# Mutating a nanobody against a bacterial 4Fe-4S ferredoxin-type protein

Target, a bacterial 4Fe-4S ferredoxin-type domain-containing protein (possibly one domain of it): MTVQNKGIKVENCGKGRADWYLYTELCKGCGLCITKCPINKKGENCLQWSKEVGLYATPAVQPDPEKCIACGTCELLCPDSAIRIEKK

Starting nanobody: QVQLQESGGGLVQAGGSLRLSCAASGRISSSYNMGWFRQAPGKEREFVAAIRLKYGAKYDADSVKGRFAISRDNAKNTVYLQMNSLKPEDTAVYYCAADNSTLLPRYPEDYTYWGQGTQVTVSS

Predicted starting complex, target first:
């Protein structure tokens, strides 16, 4: 699937390492990505609930673009395949 | 304690280009977000684009994606909005805004500092 003009795209996330995407139409607000983000596990607040809303009007997520390391964990583990990381 | 001054607005024909500038002064640092909103007559203020000054993380509205590009020059504490392929529906007052939050906010109520606005008029 090529990048579509839907949801959230944070360009130059991770200090320019990646473009980070959330397809809000697919996100069900489960929070697994926040729980499993390696930066969050270290106690730094990277992937967070945001004012964006997902499929069920629950809060969606956005990363702090400076703390993100573009590791791909959120993309890999999202049960709804709502997150994509395009490394540069 | 942040002051914002927009410039670069004007009248342009459809298909044309303009570049808006927003110069920031006062207590601004690379940790700030700066962005552009626009307001057409009778409409609410609409998000256009935002950029984090440190490292240039940025986010565009779908309505301008591919046509407008936000950029920054940290040496001048200035943010630019390059507007290409302009359409009459882009006609609006364009406002610069700034905020010191950790995410890239896109709602007007998330931004603390605002400029006075610059008129962009696109004739058909």
């Amino acid at each position: 699937m090529t990048v579509q003009n839907k949801g959230i795209k944070v360009e130059n996330c991770g200090k320019g390492r990646a473009d980070w995407y959330l397809y809000t139409e697919l996100c069900k607000g489960c929070g697994l990505c926040i729980t499993k983000c390696p930066i969050n596990k270290k106690g730094e607040n990277c992937l967070q609930w945001s004012k964006e809303v997902g499929l069920y009007a629950t809060p969606a997520v956005q990363p702090d673009p400076e703390k993100c390391i573009a590791c791909g964990t959120c993309e890999l583990l999202c049960p709804d395949s709502a997150i994509r990381i395009e490394k540069k | 304690q942040v002051q914002l001054q927009e410039s670069g607005g004007g009248l342009v024909q459809a298909g044309g280009s303009l570049r808006l500038s927003c110069a920031a002064s006062g207590r601004i640092s690379s940790s700030y977000n700066m962005g552009w909103f626009r307001q057409a007559p009778g409409k609410e203020r609409e998000f256009v684009a935002a950029i984090r000054l440190k490292y240039g993380a940025k986010y565009d509205a779908d309505s301008v994606k591919g046509r407008f590009a936000i950029s920054r020059d940290n040496a001048k504490n200035t943010v630019y909005l390059q507007m290409n392929s302009l359409k009459p529906e882009d006609t609006a007052v364009y406002y610069c805004a700034a905020d010191n939050s950790t995410l890239l906010p896109r709602y007007p109520e998330d931004y603390t500092y605002w400029g006075q606005g610059t008129q962009v008029t696109v004739s058909s």

The site on the target combined strand residues (G7 to E11, Q48, Q62, P63) with neighbouring loops (Q4 to K6, N12, K15, S50 to E52, D64 to E66). The nanobody's CDR2 lay against target I8, E11, N12, K15, P65 and E66, and its CDR3 against target Q48, K51, E52 and Q62. Numbering is sequential along each chain and follows no antibody scheme.

Nothing was measured in a lab: every structure and outcome was computed by structure prediction. A script chose the mutations, applying each trial to the running best.

## Trial 1: D110Y

Binder D110, in CDR3, rested against target K51 and formed a salt bridge with it. With D110Y, the predicted hold on the target loosened greatly, and the starting design remained the running best. No reliable pose emerged. Tyrosine removes the negative charge and adds a bulky ring, so losing the lysine's partner was a plausible cause.

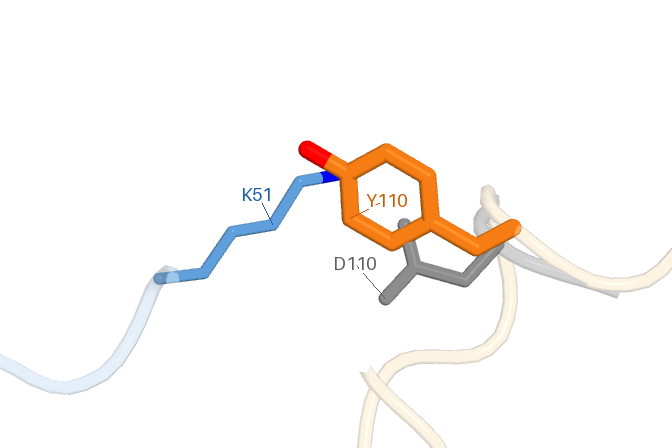
D110Y laid onto the earlier pose near target K51, with the old side chain gray, the new one orange and target residues blue. Only one of the repeated predictions is pictured each time, with dashes for its possible hydrogen bonds; the text goes by what most predictions agree on, which may be fewer bonds.

## Trial 2: A57T

Binder A57, in CDR2, touched target P65. Taken alone, the A57T variant was predicted to bind far less tightly than the running best, and was dropped. It could not be placed with confidence. A57 sat between G56 and K58, whose backbones both hydrogen-bonded to the target, so a side chain larger than a methyl may have crowded a close approach.

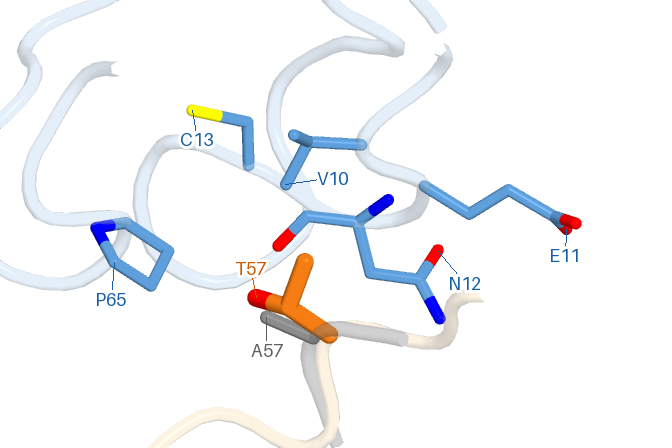
A57T laid onto the earlier pose, with target V10, E11, N12, C13 and P65.

## Trial 3: Y107R

Binder Y107, in CDR3, lay against target K51. After Y107R, predicted affinity held about level, and tyrosine stayed. Arginine still packed against K51, although it brought a like charge close. The position appeared to need side-chain contact more than an aromatic ring.

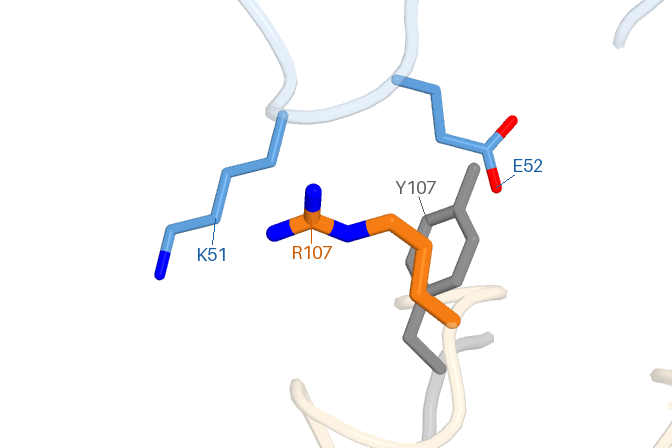
Y107R with target K51 and E52.

## Trial 4: A57S and D110E

Binder A57 contacted target P65, and binder D110 paired with target K51. With both mutations, the modelled hold became much looser, and neither was kept. There was no dependable structure to inspect. Serine adds a hydroxyl at a possibly cramped spot, while glutamate keeps the charge but extends its reach. Either could have been responsible.

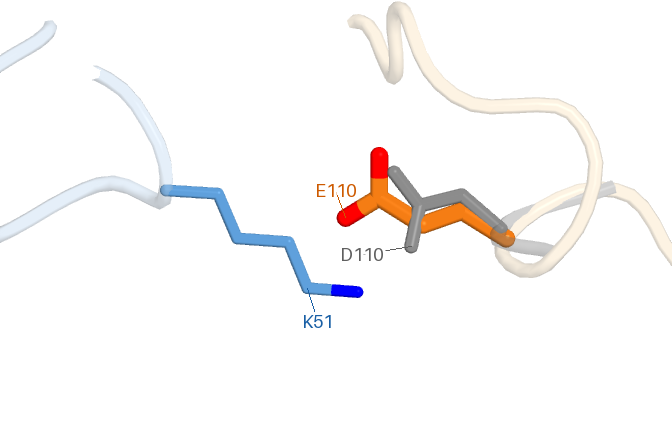
D110E laid onto the earlier pose, with target K51.

## Trial 5: K54E and K58H

In CDR2, binder K54 leaned on target E66, while binder K58 packed against target E11 and shared a backbone-to-backbone hydrogen bond with it. The double variant was expected to bind far less tightly than the running best, and was set aside. Its placement was uncertain. Reversing one positive charge and largely removing another, both beside target glutamates, probably spoiled the electrostatic match.

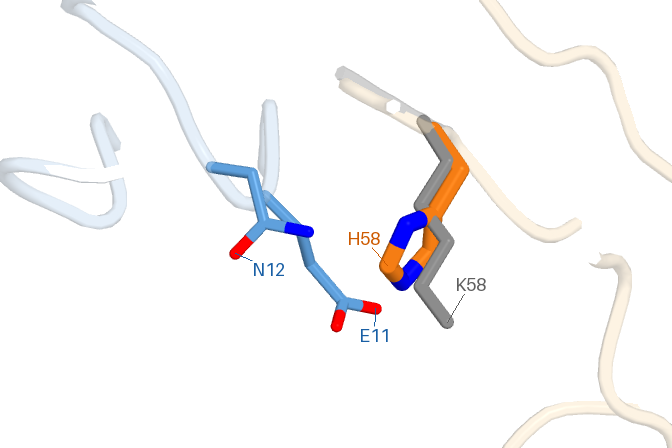
K58H laid onto the earlier pose, with target E11 and N12.

## Trial 6: A57I and L103R

Binder A57 met target P65, and binder L103, in CDR3, lay across target Q48 and Q62. As a result of the two mutations, computed affinity fell sharply, and the running best stood. No convincing complex formed in the model. Isoleucine may have been too large at 57, as suspected for threonine, which left the effect of a charged arginine at 103 unknown.

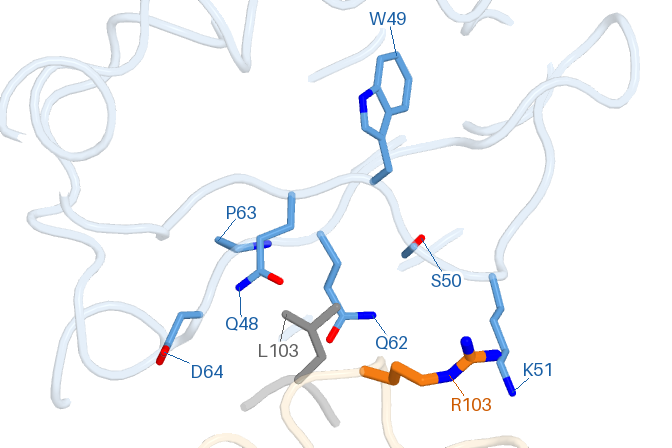
L103R laid onto the earlier pose, with target Q48 to K51 and Q62 to D64.

## Trial 7: L103I

Binder L103 packed against the target glutamines Q48 and Q62. With L103I, the predicted hold tightened, and the variant became the running best. Isoleucine kept those contacts and also reached target S50. Over in CDR2, binder R52 gained a salt bridge with target D64 and contact with P65. Moving the branch nearer the backbone preserved the nonpolar character and may have let both loops settle more closely.

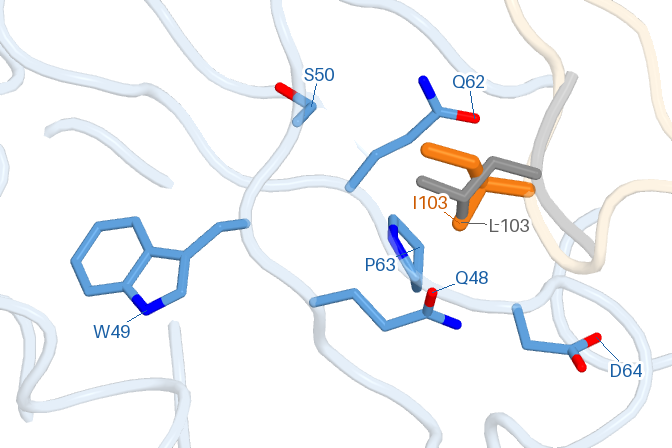
L103I with target Q48, W49, S50, Q62, P63 and D64.

## Trial 8: Y55F

Binder Y55, in CDR2, rested on target K15 and E66. On its own, Y55F was predicted to bind about as tightly as the running best, and was not adopted. Phenylalanine touched the same residues, suggesting that the ring supplied the packing and the hydroxyl added little.

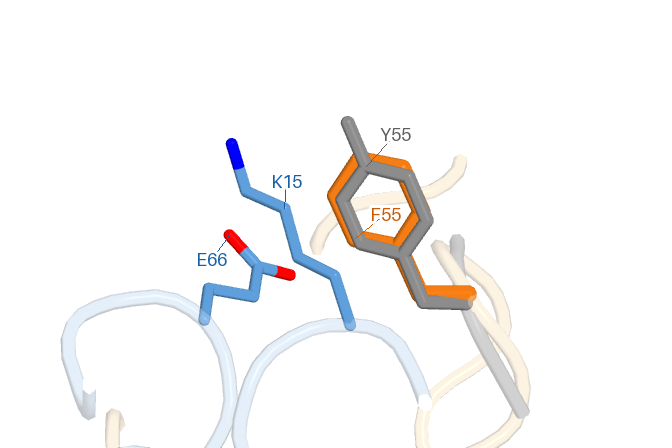
Y55F with target K15 and E66.

## Trial 9: K58H and T102S

Binder K58 met target E11 through both backbone and packing, and in the running best, binder T102 of CDR3 hydrogen-bonded to target Q48. Following these mutations, predicted affinity decreased, and the pair was discarded. H58 and S102 preserved those contacts, but binder G56 lost its backbone hydrogen bond to target N12. The shorter, mostly neutral histidine may have unsettled that stretch of CDR2, though its effect was not isolated.

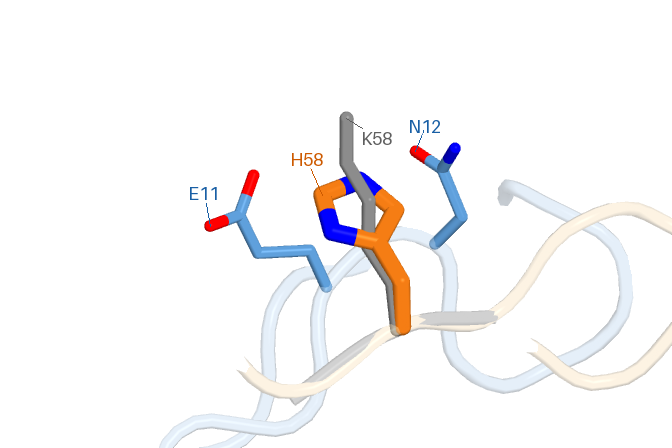
K58H with target E11 and N12.

## Trial 10: Y59R

Binder Y59, in CDR2, now touched target I8 and E52 and hydrogen-bonded to the latter. With Y59R, the modelled hold was essentially unchanged, so the running best stayed. Arginine formed a salt bridge with target E52, and binder T102 gained a hydrogen bond to target D64. However, the I8 contact went, binder R52 let go of target D64 and P65, and binder K54 no longer packed on target E66. Gains and losses seemed to cancel.

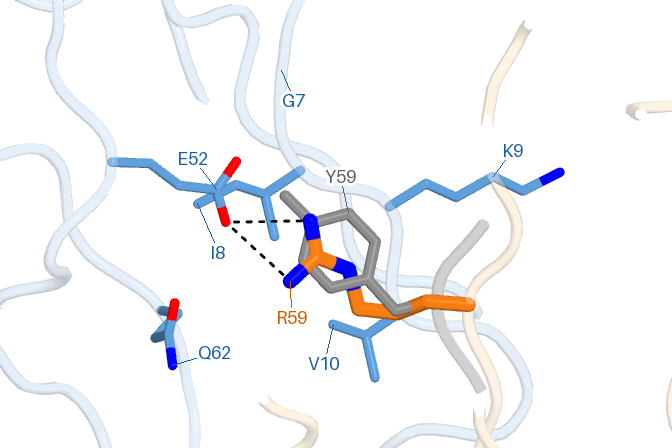
Y59R with target G7 to V10, E52 and Q62.

## Trial 11: Y59Q

The starting point was again binder Y59, against target I8 and E52. Taken alone, the Y59Q variant was predicted to bind more tightly, and it took over as the running best, carrying L103I with it.

Glutamine switched partners, packing against target V10 and hydrogen-bonding to Q62. Binder E109 gained a salt bridge with target K51, while binder I103 lost touch with target S50. A slim, neutral amide may have fitted these strand residues better than either tyrosine or arginine.

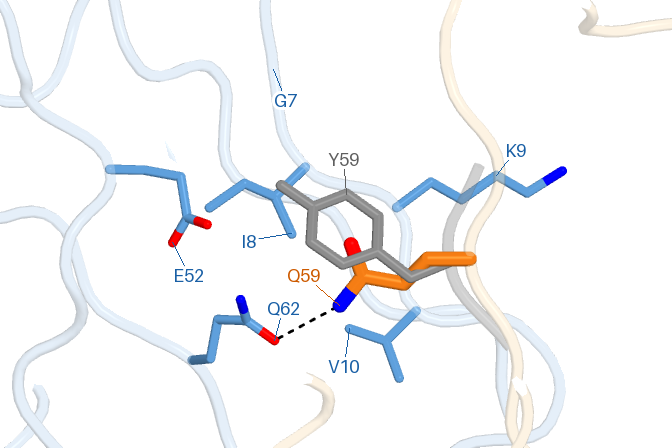
Y59Q with target G7 to V10, E52 and Q62.

## Trial 12: K58R

Binder K58 still packed on target E11 and bonded to its backbone. After K58R, computed affinity held roughly steady, and lysine was retained. Arginine kept both interactions and added a salt bridge with E11, to no clear benefit. Either long, positive side chain seemed to suit this glutamate.

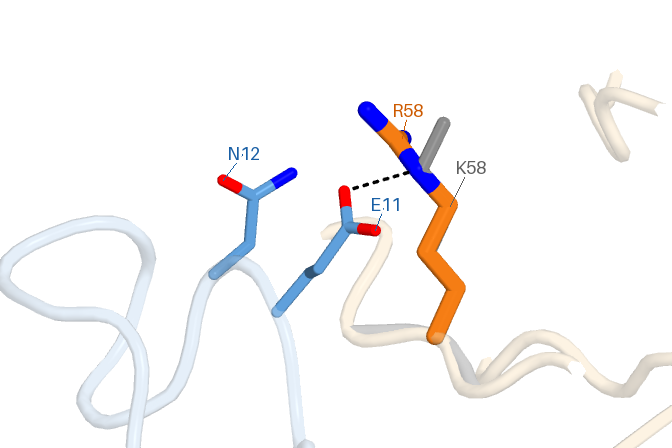
K58R with target E11 and N12.

## Trial 13: Y55K and T102V

Binder Y55 lay on target K15 and E66, while binder T102 hydrogen-bonded to target Q48 and now also touched D64. With these mutations, the predicted hold loosened drastically, and neither went forward. The model found no trustworthy arrangement. Lysine removed the ring and could have repelled target K15, while valine lacks threonine's hydrogen-bonding hydroxyl. The two effects could not be separated.

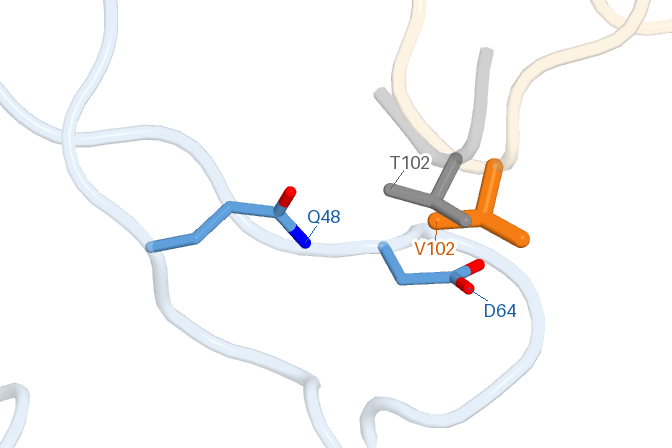
T102V laid onto the earlier pose, with target Q48 and D64.

## Trial 14: T102S and L104I

Binder T102 contacted target Q48 and D64, and binder L104, also in CDR3, made a backbone hydrogen bond to target Q62. The double variant was expected to bind more tightly than the running best, and replaced it.

S102 kept the hydrogen bond to Q48 but no longer packed on D64. I104 gave up the backbone bond and settled against target P65, whose ring offers a nonpolar surface. The loop may have found a closer fit, but neither mutation could be credited alone. T102S had also been in the pair predicted to be weaker in trial 9, so its value may depend on context.

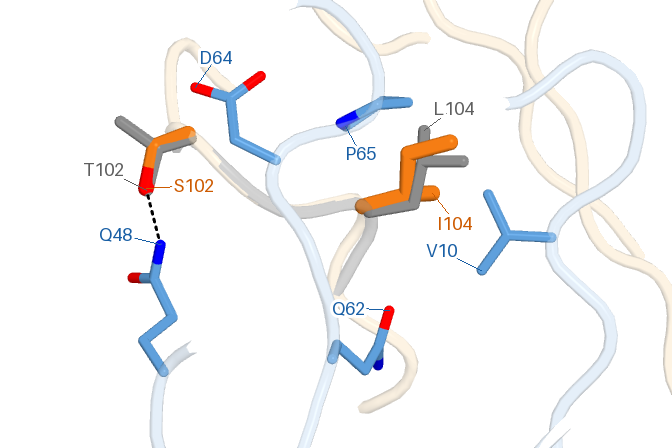
T102S and L104I with target V10, Q48, Q62, D64 and P65.

## Trial 15: R106E

Binder R106, in CDR3, lay along target E52 and formed a salt bridge with it. As a result of R106E, predicted affinity decreased, and arginine was kept. The new glutamate sat close to the like-charged E52, and the bridge between binder E109 and target K51 also disappeared. Repulsion probably disturbed this part of the loop.

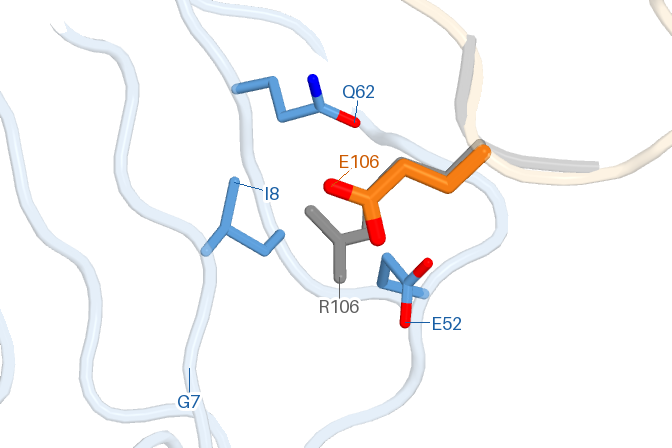
R106E with target G7, I8, E52 and Q62.

## Trial 16: A57P and I104F

Binder A57 and I104 both touched target P65. With A57P and I104F, the modelled hold loosened severely, and the running best was left as it was. The pose was too uncertain to read. Proline could have distorted the CDR2 backbone, and phenylalanine could have crowded P65, but neither was tested separately.

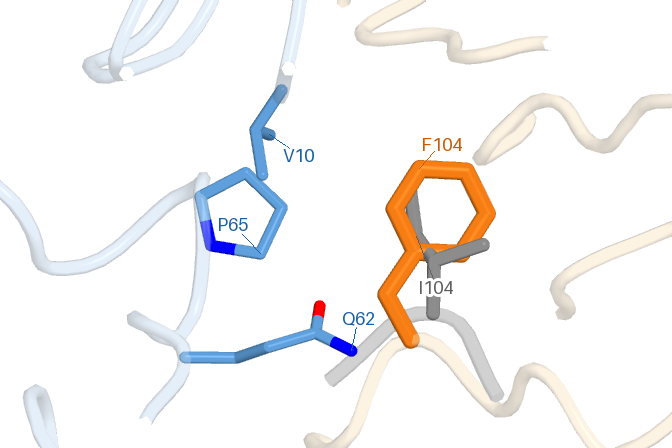
I104F laid onto the earlier pose, with target V10, Q62 and P65.

## The resulting design

The overall best came from trial 14 and carried Y59Q, T102S, L103I and L104I. It was predicted to bind far more tightly than the start, although its modelled interface was only moderately confident.

Final nanobody: QVQLQESGGGLVQAGGSLRLSCAASGRISSSYNMGWFRQAPGKEREFVAAIRLKYGAKQDADSVKGRFAISRDNAKNTVYLQMNSLKPEDTAVYYCAADNSSIIPRYPEDYTYWGQGTQVTVSS

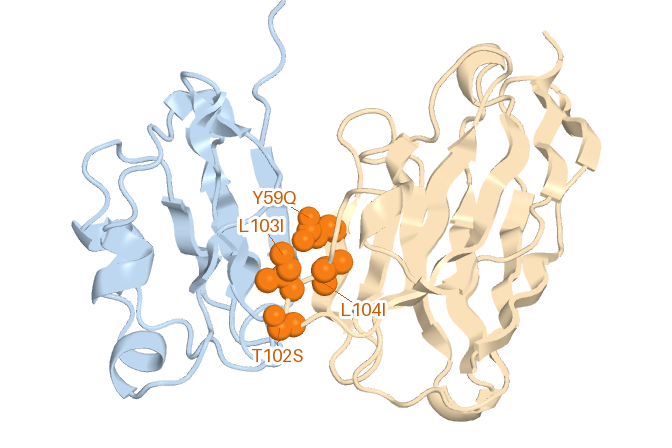
The whole final complex, with the target pale blue, the binder pale orange and side chains that differ from the start as orange spheres.

## What this target wants from a binder

In CDR2, the predictions favored a close backbone approach, with binder G56 and K58 bonded to target N12 and E11, and a small alanine at 57 against target P65. Either aromatic ring served at 55, as did lysine or arginine at 58. Glutamine was preferred at 59, facing target V10 and Q62. Binder R52, never mutated, paired with target D64 and E66, and K54 lay beside E66.

In CDR3, they favored isoleucine at 103 against target Q62, and a hydroxyl at 102 for target Q48, with serine there and isoleucine at 104 supported only as a pair. Charges were best matched, with binder R106 facing target E52 and binder E109 and D110 facing target K51. Position 107 accepted tyrosine or arginine.

The predictions argued against enlarging A57, replacing D110 with a neutral ring, and putting an acid at 106. K54E, Y55K, K58H, T102V, L103R, I104F and D110E appeared only in pairs predicted to bind less tightly, so they remained suspect without being individually ruled out.